User: This site on a DUF4283 domain-containing protein from Fagaceae mixes lysines and acidic residues with hydrophobic patches and exposed backbone. How can an antibody Fv cover the greasy parts while satisfying the polar ones?

Target: MEKNSLVNTGLVGKLLSDRVINKNVIKAIILKAWRTSKSVQIVDLKENIFFFKFACEGDKKRILELGPWNIEGFPLILKRWHQNLSIEDMDFSSIPIWI

Starting Fv: VH: QVQLQESGPGLVAPSQSLSITCTVSGFSLTDYFINWVRQPPGKGLEWLGMILPNGYKYYNSALKSRLSISKDNSKSQVFLKMNSLHTDDTARYYCAREGASGMDYWGQGTTVTVSS VL: DIVLTQSPASLSASVGETVTITCRASGNIMNQLAWYQQKQGKSPQLLVYYANNLEDGVPSRFSGSGSGTQYSLKINSLQPDDFGSYYCQHEDSIYTFGGGTKLEIK

Co-folded model of the target and the binder:
């Protein structure tokens, strides 16, 4: 598999927020918190759901391993990008505190 | 060997629709974004839209109402459709693969002329 | 949508000179910016991604820099093969190209 493949360098994340937060504020806070060696592209998929395109697999692995992440007091739930994965089928309920 | 090739109609009348096919080889459409970019004669590059590995699509805001991007992963083909053509849509149309580092491979482009 | 303003629109330079092309964004783009080169009659080619990372195979005389709203592409010691057009491009959910800079031989 080529090292630039998005299977190797992509993540999907959902911010578990019950209020609307400006997406540019969310992106700025995430990029500041992660301090990756290279920048990360953040693509808006749905409300509070983002695709993160990392420049290298090492940065992705570090961010995935250093979780869990909280942004503005809300959990950011990260999942590996899978080439057959439907966003609608992803399970973002791994935080067991709210129903 | 990574390759992209655009195939389009060449000459199209105003008000008709444009359909262009991007055929790719050497990589899977499930692993990369595919972008569409056009360039009018003597002018700069204009991004039209992209399709993600899972089928999500994004379009240039000014052209969104006239554009449709789709793909067939099993045929290694990406499709661009543009409705209600104007003479201003005369351009060279490119497809480009996007991975971790940006649009690293481009097709040679296909020229579409919109004229009576 | 982000607007990218490139300057200059055209530039004449001699082989061996150093040139700098600038790209100004209408808002903070957080280094999500690429540079492309297009030689006459050819498809664009990626030079720089994420503001300052050189694509594999691109000569080290090319470099990108900047942050926030202001970005630059520098070409040291121009070679004959460097003449053509240069575009900056913003990479978010909606992509935008700058208007381009045409680099011509003096």

Model: Every structure here, and every gain, loss or tie, is computed rather than measured. Binder residues carry HC or LC, for heavy or light chain, numbered sequentially along each; unprefixed residues are the target's. Each step is compared with the parent, the best design so far.

User: What is your estimate for binding with HC T30→Q, HC Y32→L and LC N53→W?

Model: Much weaker, by this estimate. In the parent, HC T30 hydrogen-bonds to Q83, HC Y32 bonds to E2, and LC N53 rests against K38. The variant has no reliable pose, so the cause is unclear.

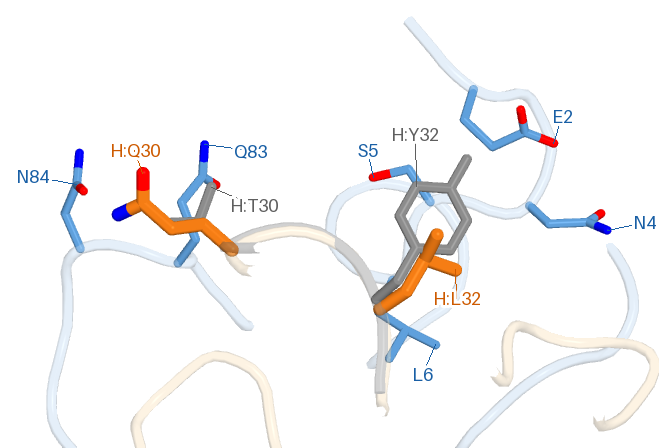
HC Y32→L and HC T30→Q, old side chains gray and new orange, near target E2, N4 and Q83 in blue. Dashes in these pictures mark polar contacts in a single prediction; some don't hold up in repeat predictions, and the text doesn't count them.

User: Is the binder improved by HC L52→D and LC Y95→V?

Model: It appears not; predicted binding worsens sharply. The new contacts are uncertain, but valine cannot keep LC Y95's hydrogen bond to Q41, and aspartate may suit hydrophobic L45 poorly.

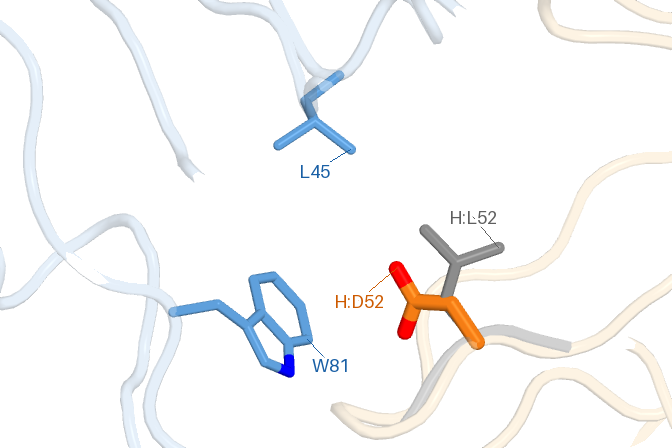
HC L52→D, overlaid on the parent's pose, near L45 and W81.

User: How would binding shift with HC T30→V, HC G99→D and HC G102→R?

Model: It is predicted to weaken greatly, with no dependable pose. Both glycines lie by K53, which HC G99 bonds through its backbone, so larger residues may crowd it. Valine also lacks threonine's hydroxyl for Q83.

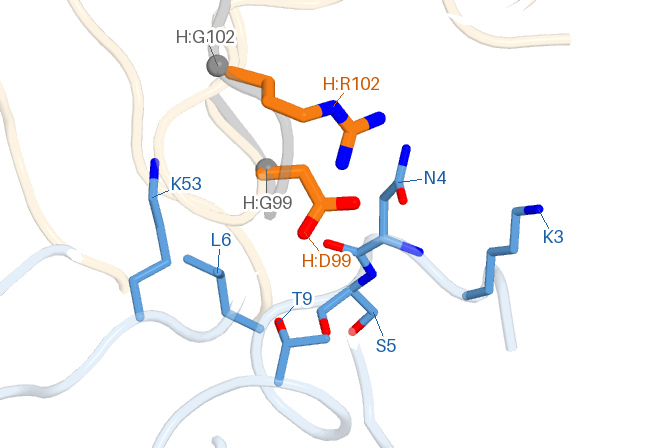
HC G99→D and HC G102→R, overlaid on the parent's pose, near N4 and K53.

User: Do LC Y50→W and LC E91→D strengthen, weaken or preserve binding?

Model: They weaken it greatly, by this estimate. LC Y50 lies against S39 and A55 and bonds to K53's backbone, while LC E91 grazes Q41. Losing the tyrosine hydroxyl may matter, but the variant cannot be placed confidently.

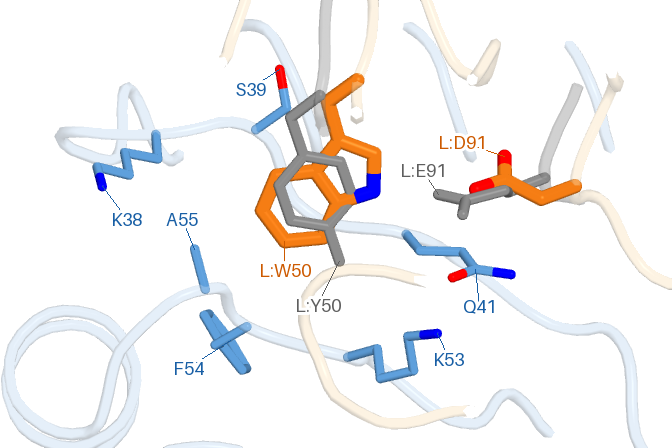
LC Y50→W and LC E91→D near S39, Q41 and K53.

User: Do HC S101→T and LC M30→Y improve the binder?

Model: It appears so, by a large predicted margin, and this becomes the parent. LC Y30 keeps methionine's contacts with helix residues A28 and L31 but leaves K27. HC T101 brushes A55 as well as N4, and LC Y49 and LC Y50 gain packing. A ring may suit the helix's hydrophobic face, though neither mutation is tested alone.

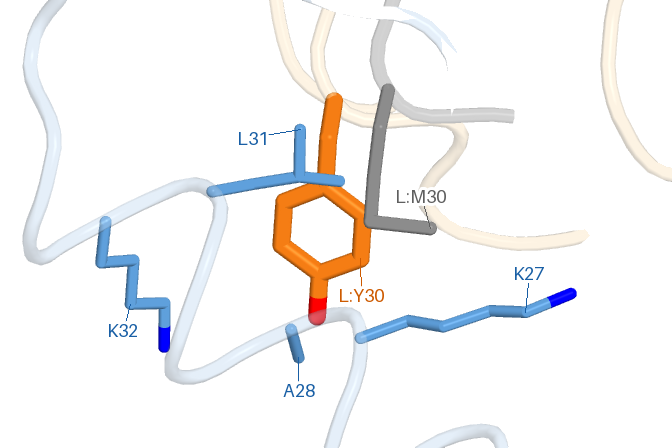
LC M30→Y beside K27, A28 and L31.

User: What shift would HC D31→S, HC Y56→I and HC A100→T bring?

Model: Modelled binding falls steeply. HC S31 adds a hydrogen bond to Q83, and HC T100 adds bonds to N4 and T9, but HC I56 loses K46 and several LC contacts disappear. The extra bonds apparently fail to compensate.

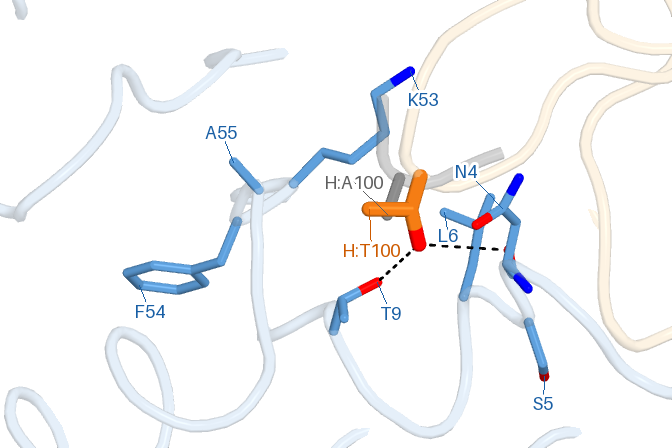
HC A100→T among N4, T9 and A55.

User: What is your best estimate for LC S93→W?

Model: Much weaker predicted binding. LC S93 hydrogen-bonds to both the side chain and backbone of D44. No trustworthy pose emerges, but a bulky indole probably cannot fit where that small hydroxyl sits.

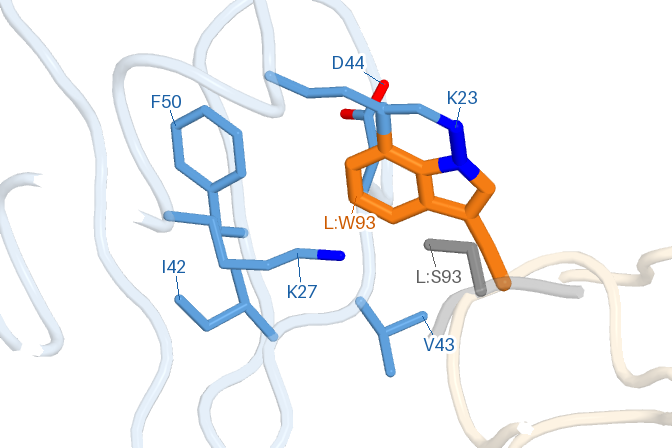
LC S93→W near K27, V43 and D44.

User: Is the binder better with HC Y32→F and LC Y50→W?

Model: It appears not; computed binding worsens. LC W50 spreads onto F54 but loses tyrosine's bonds to the Q41 and K53 backbone. HC F32 likewise gains packing against E2 while losing a bond to M1's backbone. Broader packing seems a poor trade for these hydroxyls.

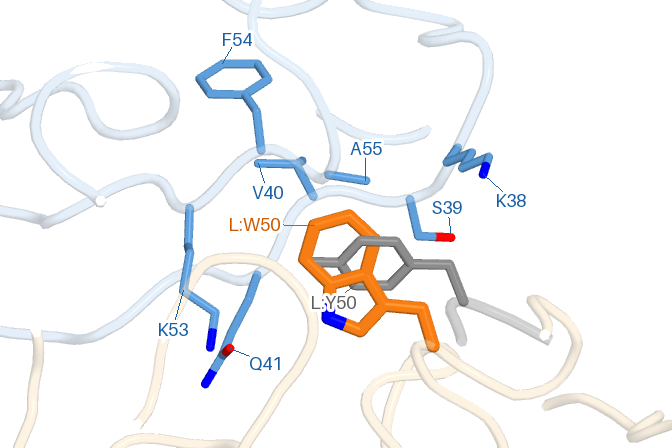
LC Y50→W beside Q41, K53 and F54.

User: How would binding respond to HC P53→A and HC Y56→F?

Model: It is predicted to stay about level, so the parent stands. HC A53 still meets W81, and HC F56 keeps L45 and K46 while reaching I87. Here the hydroxyl looks dispensable.

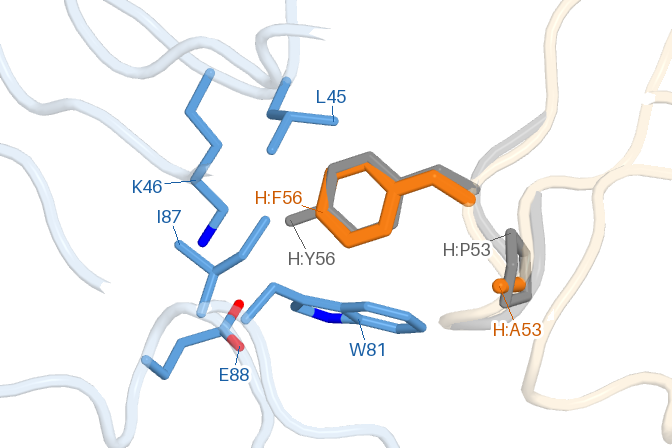
HC Y56→F and HC P53→A near L45, K46 and W81.

User: Does LC Y49→W strengthen, weaken or preserve binding?

Model: Weakens it greatly, by this estimate. This framework residue keeps A55 and reaches K38, but LC N53 loses K38 and LC Q32 loses its bond to V40's backbone. The larger ring may displace its neighbours.

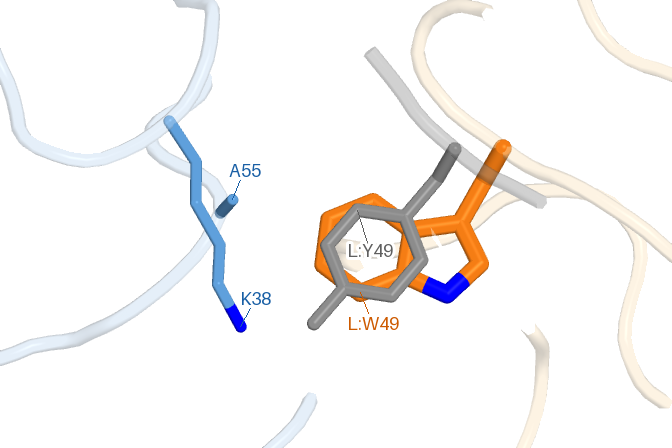
LC Y49→W beside K38 and A55.

User: Do HC F33→W, HC A100→Y and LC Y30→R help?

Model: It appears not; predicted binding drops sharply, leaving the pose unresolved. In the parent, HC F33 meets L6 and F51, and HC A100 nestles among N4, T9 and A55. Both spots may be overfilled, while arginine brings charge toward hydrophobic L31.

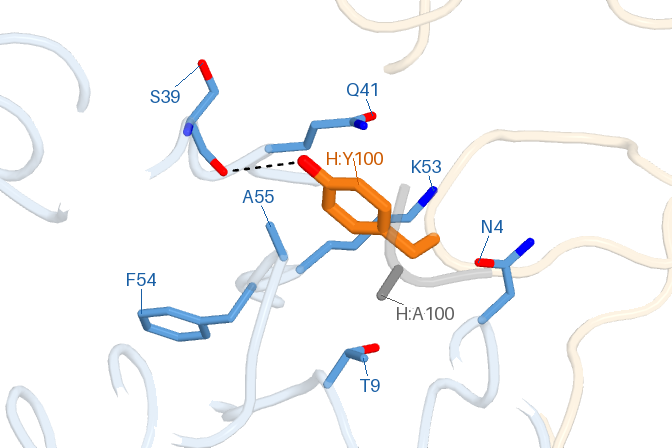
HC A100→Y near N4, T9 and A55.

User: How would binding shift with LC Y30→G and LC N53→D?

Model: It is expected to weaken greatly. LC D53 gains a salt bridge to K38, but glycine abandons A28 and L31, and LC Y50 loses some packing. The charge pair probably cannot replace that coverage.

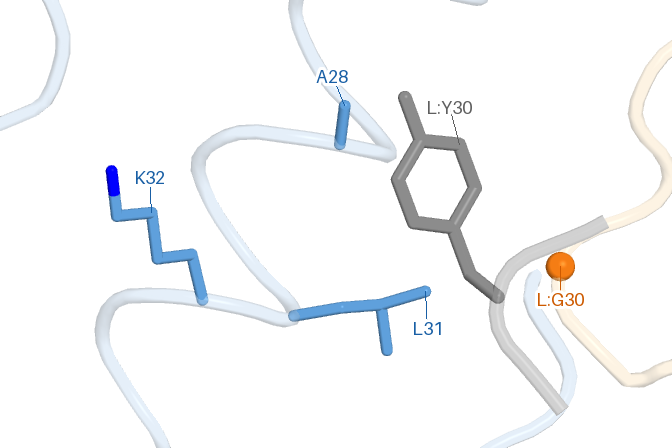
LC Y30→G beside A28 and L31.

User: What do you estimate for LC Q32→L, LC D92→G and LC I94→V?

Model: Stronger binding, by this estimate, and all three carry forward. LC L32 trades a bond to V40's backbone for packing against Q41. LC G92 gives up the K27 salt bridge but keeps its backbone bond to Q41, while LC position 94 makes no lasting contact either way. HC T101 and HC D104 gain bonds to N4, so the benefit may be partly indirect.

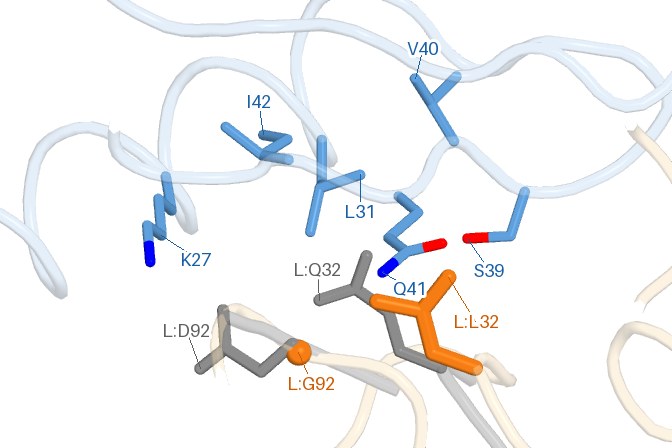
LC Q32→L and LC D92→G near K27, V40 and Q41.

User: Is the binder improved by HC T101→S and LC G92→D?

Model: It appears not; predicted binding worsens greatly. HC S101 still bonds to N4, and LC D92 restores the K27 salt bridge. Elsewhere, bonds to K3 give way to bonds to E2. These contacts do not readily explain so large a loss.

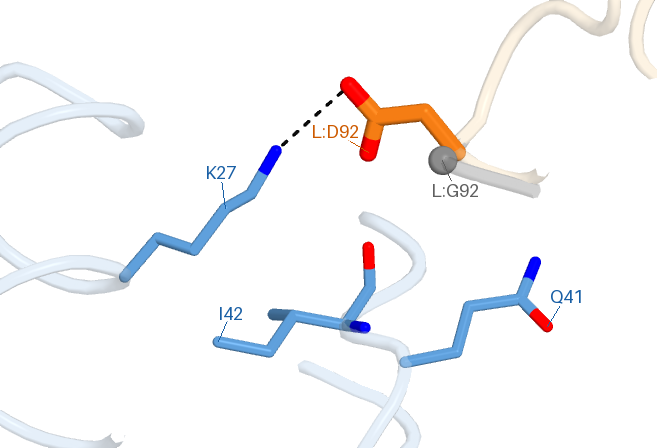
LC G92→D near K27 and Q41.

User: How would binding shift with HC Y58→H?

Model: It is predicted to strengthen, and the mutation is kept. Histidine retains the bond to D44's backbone and packs against D44 instead of V43, while LC S93 also settles against D44. The smaller polar ring may suit this acidic strand residue better.

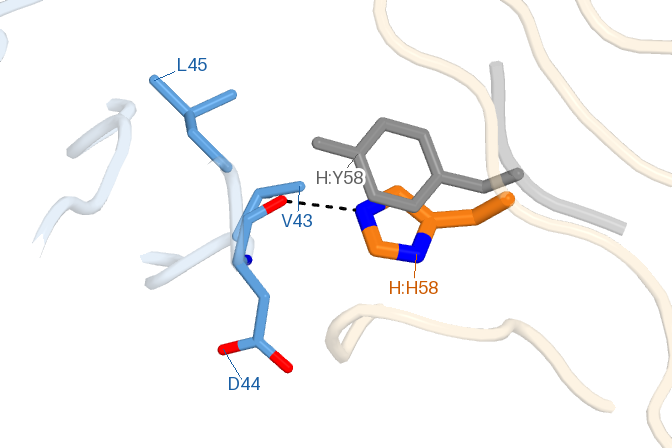
HC Y58→H beside V43, D44 and L45.

User: Which design is best overall?

Model: The one carrying HC Y58→H, HC S101→T, LC M30→Y, LC Q32→L, LC D92→G and LC I94→V, predicted to bind far better than the start.

Its sequence: VH: QVQLQESGPGLVAPSQSLSITCTVSGFSLTDYFINWVRQPPGKGLEWLGMILPNGYKHYNSALKSRLSISKDNSKSQVFLKMNSLHTDDTARYYCAREGATGMDYWGQGTTVTVSS VL: DIVLTQSPASLSASVGETVTITCRASGNIYNLLAWYQQKQGKSPQLLVYYANNLEDGVPSRFSGSGSGTQYSLKINSLQPDDFGSYYCQHEGSVYTFGGGTKLEIK

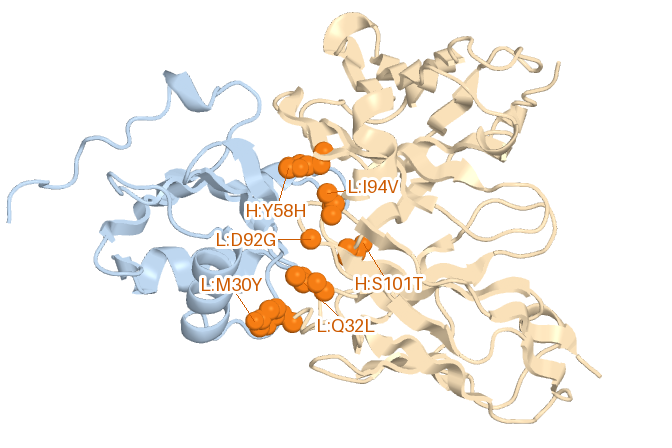
The final complex, target pale blue and binder pale orange, with mutated side chains as orange spheres.

User: What does this target want from a binder?

Model: The predictions favor compact hydrogen-bonding partners for D44, namely HC H58 and LC S93, each supported by a single mutation. Combined mutations suggest aromatic cover from LC Y30 over L31 and from tyrosine or phenylalanine at HC 56 over L45. They also point to LC Y50 for K53's backbone, small residues at HC 99, HC 100 and HC 102, and LC L32 together with LC G92 and HC T101. The best model retains HC F33 against L6 and F51, HC E98 paired with K53, and LC Y95 bonded to Q41.

The predictions disfavor tryptophan at LC 49 and LC 93, and probably at LC 50. They also argue against giving up existing packing for an extra salt bridge or hydrogen bond.